Antibody Fv design against a DUF2383 domain-containing protein

Target, a DUF2383 domain-containing protein from Gammaproteobacteria: MSVLRSDLQVALDDLHVALMASADDYRDAAEFVSDDTVKELFVQIAEKRQVLAQSAEKAIRASDDLPSAPDPDRQTGQHFLQRLEAAFSADQTVEIIEQRLTEESQLEQLVSAAEMSVMDKEYPSLRPDCLKSIKEAREELDRAKKRQ

Starting Fv, numbered sequentially along each chain: VH: DVQLQESGPSLVKPSQTLSLTCSVTGDSISSGLWSWIRKFPGNRLEYMGFVYKFGLSKYNPSLKSRISITRDTSKNQYYLDLNSVTTEDTATYYCANYLPDYWGQGTLVTVSA VL: DIVLTQSPATLSVTPGNSVSLSCRASQSVDEYLHWYQQKSHESPRLLIKYISELESGIPSRFSGSGSGTDFTLSINSVETEDFGMYFCQQDYDMRFTFGGGTKLEIK

Here is the predicted structure of the unmutated complex.
Amino acid sequence: MSVLRSDLQVALDDLHVALMASADDYRDAAEFVSDDTVKELFVQIAEKRQVLAQSAEKAIRASDDLPSAPDPDRQTGQHFLQRLEAAFSADQTVEIIEQRLTEESQLEQLVSAAEMSVMDKEYPSLRPDCLKSIKEAREELDRAKKRQ
Amino acid sequence: DVQLQESGPSLVKPSQTLSLTCSVTGDSISSGLWSWIRKFPGNRLEYMGFVYKFGLSKYNPSLKSRISITRDTSKNQYYLDLNSVTTEDTATYYCANYLPDYWGQGTLVTVSA
Amino acid sequence: DIVLTQSPATLSVTPGNSVSLSCRASQSVDEYLHWYQQKSHESPRLLIKYISELESGIPSRFSGSGSGTDFTLSINSVETEDFGMYFCQQDYDMRFTFGGGTKLEIK
Repeated sequence: MSVLRSDLQVALDDLHVALMASADDYRDAAEFVSDDTVKELFVQIAEKRQVLAQSAEKAIRASDDLPSAPDPDRQTGQHFLQRLEAAFSADQTVEIIEQRLTEESQLEQLVSAAEMSVMDKEYPSLRPDCLKSIKEAREELDRAKKRQ
Repeated sequence: DVQLQESGPSLVKPSQTLSLTCSVTGDSISSGLWSWIRKFPGNRLEYMGFVYKFGLSKYNPSLKSRISITRDTSKNQYYLDLNSVTTEDTATYYCANYLPDYWGQGTLVTVSA
Repeated sequence: DIVLTQSPATLSVTPGNSVSLSCRASQSVDEYLHWYQQKSHESPRLLIKYISELESGIPSRFSGSGSGTDFTLSINSVETEDFGMYFCQQDYDMRFTFGGGTKLEIK
């Protein structure tokens, strides 16, 4: 038995996976920053990415497809993680913001790719809404970095 | 089930930057610790550094000013950039996870004029 | 910096005999000492983690012991597939230093 996917289904699934990853990364990053304003910014961006991921999921299900599930397997030793996090206990806020900006650029490249345009006919606001969220996140991240 | 694969040039000239890519399948690089390790002629292993979630990284102090390890979670890849190479940087380069318990096949990089 | 010194540099053994390989740390690495095997033309393979925990799929003839600064990898009844390089590694200080290695070769 084989699974056949259209170009639309592939594009929607790739977008959904990337949006979920973005939301998860911002939630995790909020745990590592000590600046409460930056922490709140990361949570707000994560929530917007979750909403966009839900829009992509709705489009996937309307195309008679199922979204890819996250892989639950993670390879970590508990006491190694505690030692690693203690070693990074010094404030890393600027470095984390810079990584967020890099990942925003990566997400923008994915959303803007030519193969993603296949969704624009049926879902004309989905890519523009993603690009708007990316632009706003970059502006807020740049401001937060300068305040450091 | 986790697989790591190095890619990049096999020959680099002195003073240039060595740039390698590790492609990971079977696991996400968004969490966990992702490393570069090299083996010199004569069988000496050197841990070069790692990237961790959020792009946090730590490097071997002997390489500190020359090394950068970065990642692209949307491609599930991470990268090594080693600046200003000399013939002493000739080695087999491996990507690996933590502990490490999964290693790439290794790629030989020769630095020669 | 933590230095791991492995001895001997080369160990020649007839298959069927048992051997012990030494790793000494320049300061305590607590329990954060691991052992790797690398055969010719292969990537390193984790054998033992945290001094004595045998990695899944590694034969029970391998064992590890020691504490603090002095560690030993033992191979009971060496087989022909065991020849190659053996490395210890520490991750106590997140520098992941490797020892210089011991070459196990046929006598």

All structures and outcomes here are computed predictions rather than measurements, and real binding may differ.

Trial 1. The change is VL Tyr92 to Lys, in CDR-L3. The starting design cannot be placed reliably on the target, so the tyrosine's contacts are unknown. The change is predicted to boost binding, and this variant becomes the current lead. VL Lys92 only grazes target Arg83, which does not explain the gain.

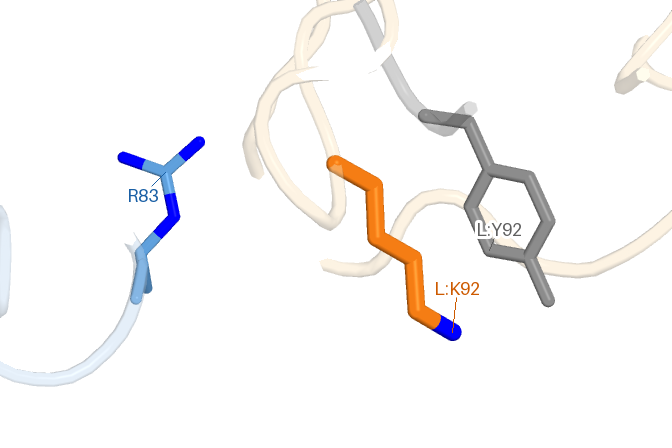
VL Tyr92 to Lys beside target Arg83, with the old side chain in gray, the new one in orange and target residues in blue. These views use one predicted model apiece and draw its polar contacts as dashes; the text follows the consensus of the predictions, so the two can differ.

Trial 2. VH Ser31 to Glu in CDR-H1 comes with VH Tyr52 to Arg and VH Leu56 to Phe in CDR-H2. The serine hydrogen-bonds to the backbone of target Pro72 and touches Asp73, the tyrosine lies against target Phe80 and Leu84, and the leucine sits among target Phe32, Phe88 and Ile96. Together the changes are expected to reduce affinity sharply, and the current lead stays. The variant has no dependable pose. Charge or extra bulk at the hydrophobic surface may be responsible, but this trial cannot separate the three.

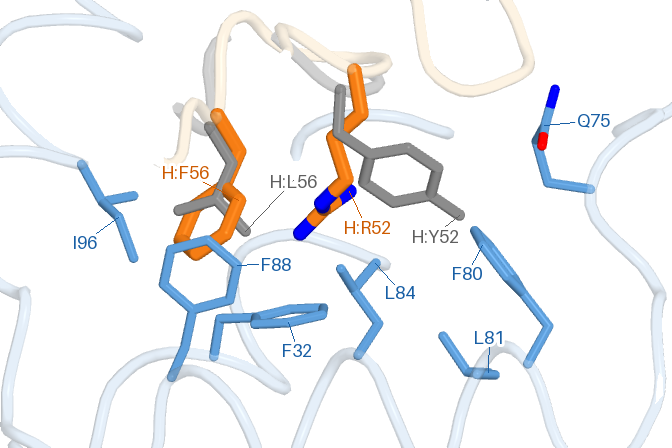
VH Leu56 to Phe and Tyr52 to Arg, overlaid on the earlier pose near target Phe32, Phe80, Leu84 and Phe88.

Trial 3. The changes are VH Lys53 to Leu (CDR-H2), VL Tyr32 to Arg (CDR-L1) and VL Tyr50 to Gln (CDR-L2). The lysine forms salt bridges with target Asp28 and Asp73, VL Tyr32 rests on target Arg83, and VL Tyr50 brushes target Gly77. The set is predicted to diminish binding greatly and is dropped. No reliable placement emerges. Lost salt bridges and a new positive charge facing target Arg83 are both plausible causes.

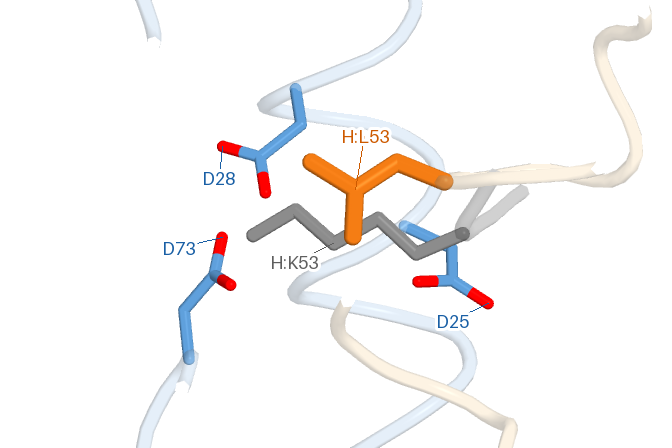
VH Lys53 to Leu, overlaid on the earlier pose near target Asp25, Asp28 and Asp73.

Trial 4. VH Phe54 to Ala and VH Lys58 to Leu in CDR-H2 join VH Pro100 to Asp in CDR-H3. The phenylalanine touches target Asp25, Asp28, Ala29, Phe32 and Arg100. The lysine hydrogen-bonds to the backbone of target Ala87 and lies along Phe88, while the proline has no consistent partner. The combination is expected to enhance affinity, and all three enter the current lead. VH Ala54 retains target Asp25, Asp28 and Ala29, plus a backbone hydrogen bond to Arg100. VH Leu58 meets target Phe88, and VH Asp100 gains a salt bridge with target Arg74. Both pairings make chemical sense, though no single change can be credited.

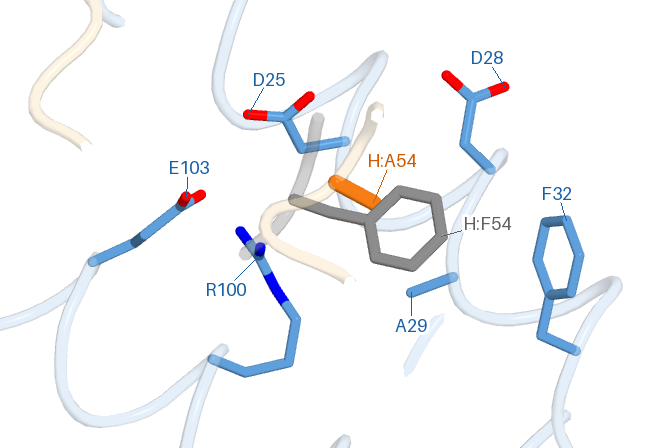
VH Phe54 to Ala among target Asp25, Asp28, Ala29, Phe32 and Arg100.

Trial 5. VL Met94 to Phe alters a CDR-L3 residue lying against target Phe80, Arg83, Leu84 and Ala87. Predicted binding is about the same, so methionine stays. The ring reaches the same four residues, suggesting that either hydrophobic side chain can cover this helix face.

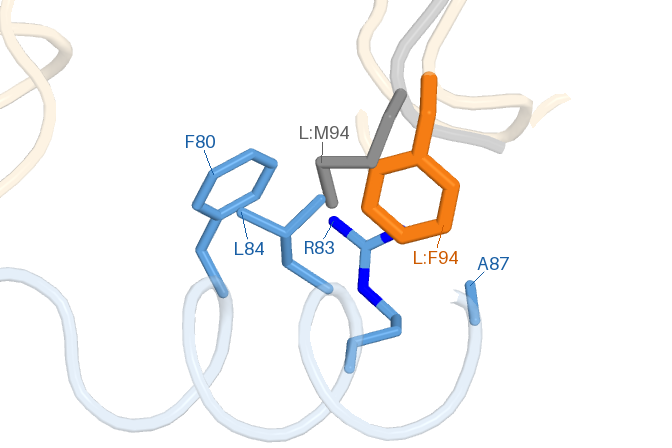
VL Met94 to Phe against target Phe80, Arg83, Leu84 and Ala87.

Trial 6. This trial combines VH Phe50 to Trp and VH Tyr52 to Gly in CDR-H2 with VL Tyr32 to Asp. VH Phe50 contacts target Leu84 and Phe88, VH Tyr52 contacts target Leu81 and Leu84, and VL Tyr32 contacts target Arg83. The changes are expected to hurt badly, and none is kept. The Fv no longer settles into a clear pose. Glycine may leave a gap over the leucines and tryptophan may crowd its neighbors, but neither effect is isolated.

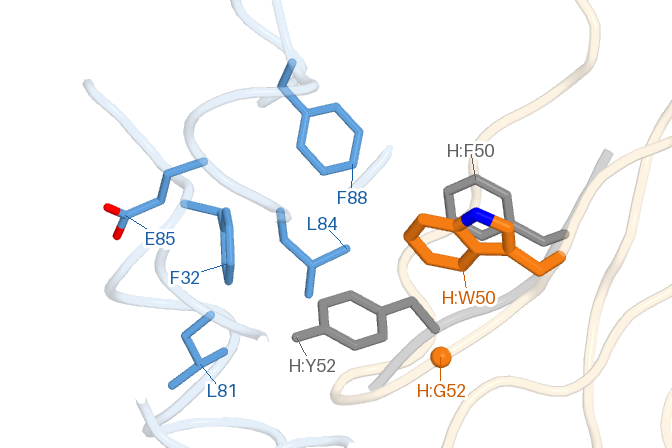
VH Tyr52 to Gly and Phe50 to Trp near target Leu81, Leu84 and Phe88.

Trial 7. VH Leu99 to Glu replaces a CDR-H3 residue with no persistent target contact. It is predicted to boost binding and joins the current lead. The glutamate lies against target Arg74, while VH Tyr52 loses touch with target Leu81. A second acid near this arginine probably improves charge complementarity, although the glutamate shows no salt bridge.

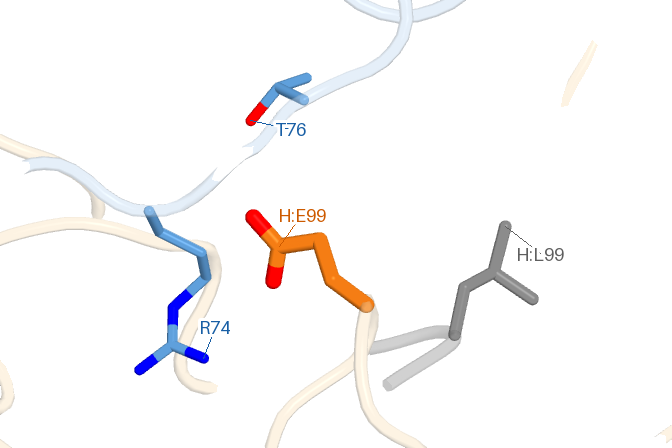
VH Leu99 to Glu beside target Arg74 and Thr76.

Trial 8. Next is VH Leu58 to Asn, where the leucine covers target Ala87 and Phe88. The change is expected to reduce affinity, so leucine remains. Asparagine holds no lasting contact with the target. It is similar in size but polar, so the loss likely reflects missing hydrophobic packing.

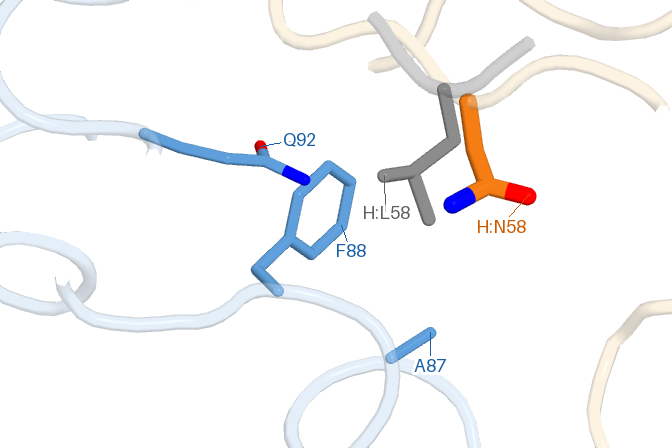
VH Leu58 to Asn near target Ala87, Phe88 and Gln92.

Trial 9. VH Ser57 to Thr adds a methyl group to a CDR-H2 residue that skims target Phe88, Gln92 and Gln99. Expected affinity hardly moves, and the current lead keeps serine. Threonine makes the same faint contacts, so the methyl seems to add little in this setting.

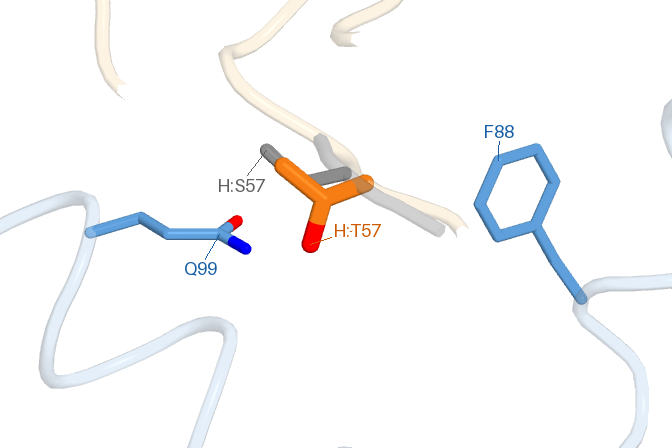
VH Ser57 to Thr near target Phe88 and Gln99.

Trial 10. VH Leu58 to Asp accompanies two CDR-H3 changes, VH Asn97 to Arg and VH Tyr98 to Arg. The leucine touches target Ala87 and Phe88, the asparagine just reaches target Arg74, and the tyrosine rests on target Phe80. The trio is predicted to diminish binding severely and is set aside. Its position on the target is uncertain. Two nonpolar contacts receive charged side chains, and a positive charge is added near target Arg74; any of these could contribute.

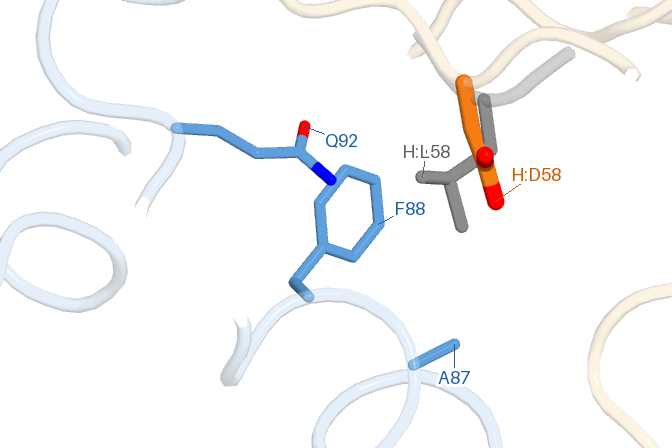
VH Leu58 to Asp, overlaid on the earlier pose near target Ala87, Phe88 and Gln92.

Trial 11. VH Lys53 to His and VH Gly55 to Lys both fall in CDR-H2. The original lysine lies against target Asp28 and Phe32, and the glycine lightly touches target Gln99 and Glu103. The pair is expected to reduce affinity greatly, leaving the current lead in place. No trustworthy pose results. Histidine, shorter and mostly neutral, may suit the aspartate less well, or the loop may have no room for a side chain in place of glycine.

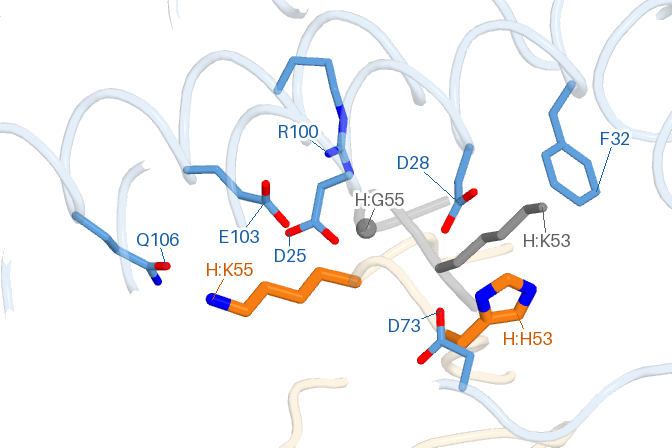
VH Lys53 to His and Gly55 to Lys near target Asp28, Phe32, Arg100 and Glu103.

Trial 12. VH Ser28 to Asp changes a CDR-H1 residue that touches and hydrogen-bonds to target Asp71. Binding is predicted to stay about level, and serine is retained. The hydrogen bond gives way to two negative charges close together. These contacts do not explain the tolerance, though solvent exposure could soften the repulsion.

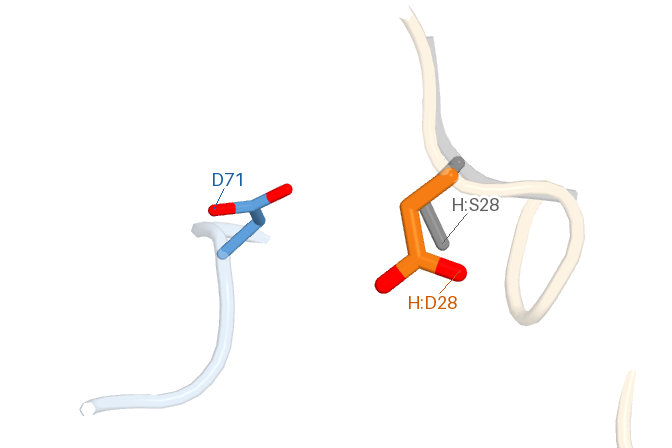
VH Ser28 to Asp beside target Asp71.

Trial 13. VL Tyr32 to Phe removes the hydroxyl from the ring resting on target Arg83. This is expected neither to help nor to hurt appreciably, and tyrosine stays. Phenylalanine preserves the contact, which suggests that the hydroxyl is dispensable.

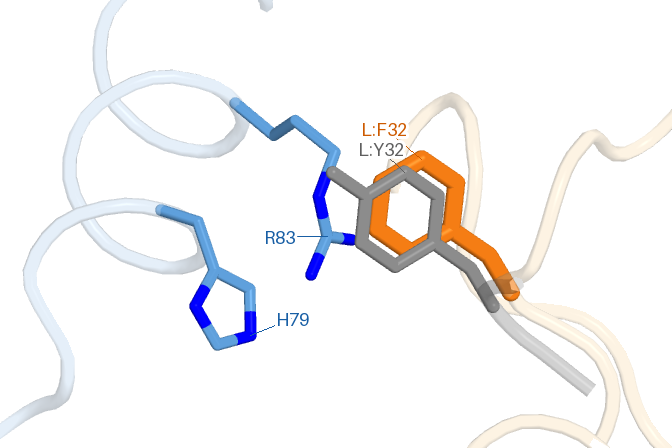
VL Tyr32 to Phe near target His79 and Arg83.

Trial 14. VL Tyr32 to His puts a smaller, more polar ring at the same contact with target Arg83. Predicted affinity is essentially unchanged, and the current lead stands. Histidine also lies against the arginine, so a flat ring may be all this position needs.

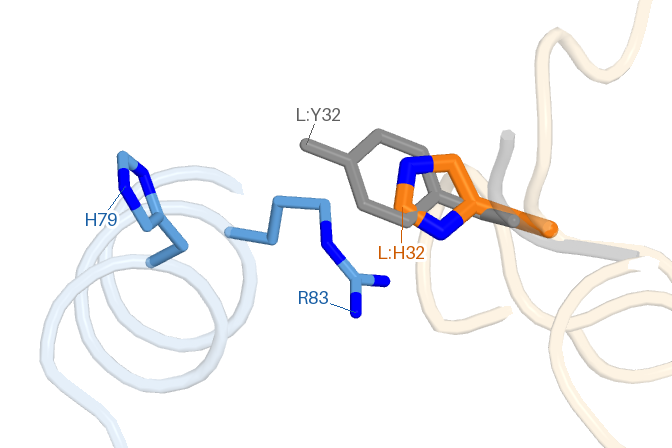
VL Tyr32 to His near target His79 and Arg83.

Trial 15. VH Trp34 to Val shrinks a CDR-H1 residue that has only glancing contact with target Arg74. The change is expected to hurt greatly and is discarded. Valine has no regular target partner, and contacts shift elsewhere. VH Ala54 loses target Asp25, VL Met94 loses target Ala87, and VH Asp27 nears the like charge of target Asp71. VH Ser30 and Ser31 pick up target Arg74 and Leu81, respectively. Such scattered effects suggest that the tryptophan supports the shape of the binding loops.

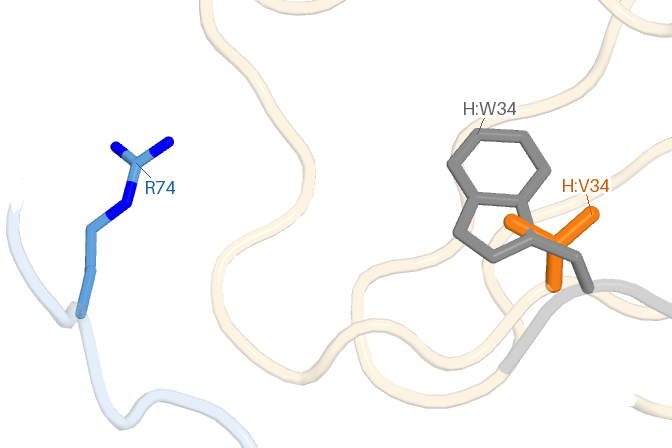
VH Trp34 to Val near target Arg74.

Trial 16. VH Phe50 to Asp is paired with VH Ser57 to Thr. The phenylalanine lies against target Leu84 and Phe88, while the serine skims target Phe88, Gln92 and Gln99. The pair is predicted to boost binding, and both pass into the current lead. VH Asp50 has no stable target contact, but VH Thr57 hydrogen-bonds to target Gln99, and VH Glu99 gains a hydrogen bond to target Thr76 and contact with Phe80. Threonine alone is neutral in trial 9, so the gain appears to need the aspartate, by itself or in combination. Removing the ring may let the loops settle differently.

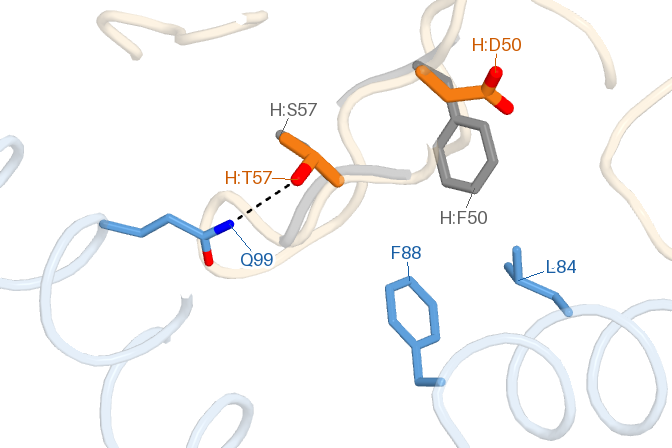
VH Ser57 to Thr and Phe50 to Asp near target Leu84, Phe88 and Gln99.

Trial 17. VH Leu56 to Phe, now on its own, enlarges the residue nestled among target Phe32, Phe88 and Ile96. It is expected to reduce affinity steeply, so leucine is kept. The ring retains those partners and adds target Ala29, while VL Tyr50 and Phe96 reach target His79 and Phe80, respectively. However, VH Thr57 loses its hydrogen bond to target Gln99. The ring probably overfills the pocket and displaces the Fv, which could also contribute to the result of trial 2.

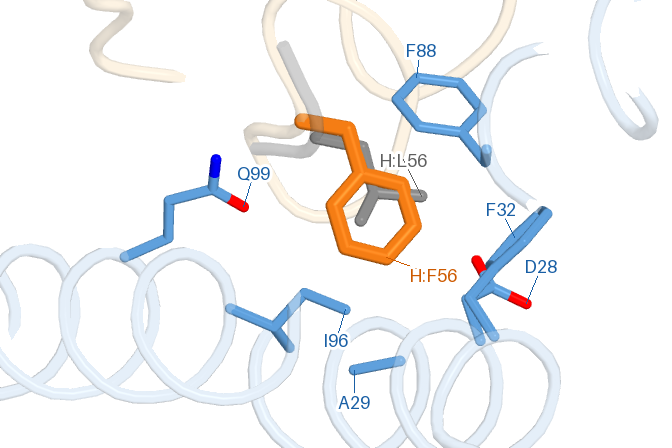
VH Leu56 to Phe among target Ala29, Phe32, Phe88, Ile96 and Gln99.

The best design overall comes from trial 16: VH: DVQLQESGPSLVKPSQTLSLTCSVTGDSISSGLWSWIRKFPGNRLEYMGDVYKAGLTLYNPSLKSRISITRDTSKNQYYLDLNSVTTEDTATYYCANYEDDYWGQGTLVTVSA VL: DIVLTQSPATLSVTPGNSVSLSCRASQSVDEYLHWYQQKSHESPRLLIKYISELESGIPSRFSGSGSGTDFTLSINSVETEDFGMYFCQQDKDMRFTFGGGTKLEIK

It carries VL Tyr92 to Lys and, in VH, Phe50 to Asp, Phe54 to Ala, Ser57 to Thr, Lys58 to Leu, Leu99 to Glu and Pro100 to Asp. It is predicted to bind far better than the start, with a confidently modelled interface.

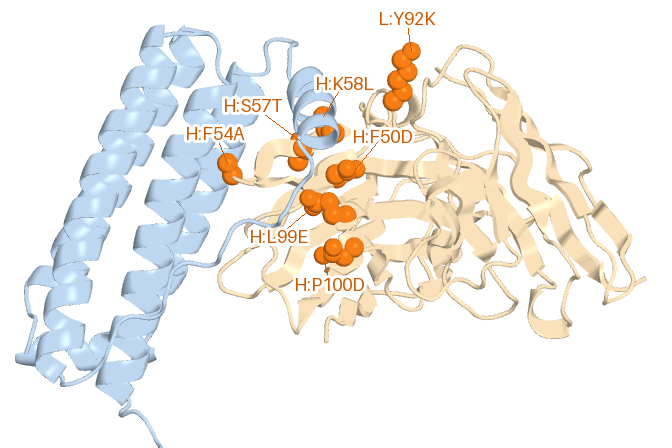
The final complex, with the target in pale blue, the binder in pale orange and side chains that differ from the start as orange spheres.

Against this target, the predictions favor closely fitted hydrophobic contacts on the helices. VH Leu56 sits among target Phe32, Phe88 and Ile96, and VH Leu58 covers target Ala87 and Phe88. VH Leu33 and Tyr52 meet target Leu84, and VH Tyr98 meets target Phe80. Methionine or phenylalanine serves at VL position 94, and tyrosine, phenylalanine or histidine at VL position 32, against target Arg83.

Around this core, the favored design offers complementary charges and hydrogen bonds. Acids suit the target loop bearing Arg74 and Thr76: VH Asp27 and Asp100 pair with the arginine, and VH Glu99 bonds to the threonine. Further salt bridges join VH Lys53 to target Asp28, framework VH Arg71 to target Asp25 and Glu103, and VL Asp91 to target Arg83, though none of these is tested alone. The small VH residues Ala54, Gly55 and Thr57 supply hydrogen bonds to target Gln99 and Arg100.

The predictions argue against phenylalanine at VH position 56, a short polar residue at VH position 58, and shrinking VH Trp34. Replacing VH Tyr52, Lys53, Gly55 or Tyr98, or putting a charge at VL position 32, also looks risky, although that evidence comes only from combined changes. Fit appears to matter more for predicted binding than added bulk or extra contacts.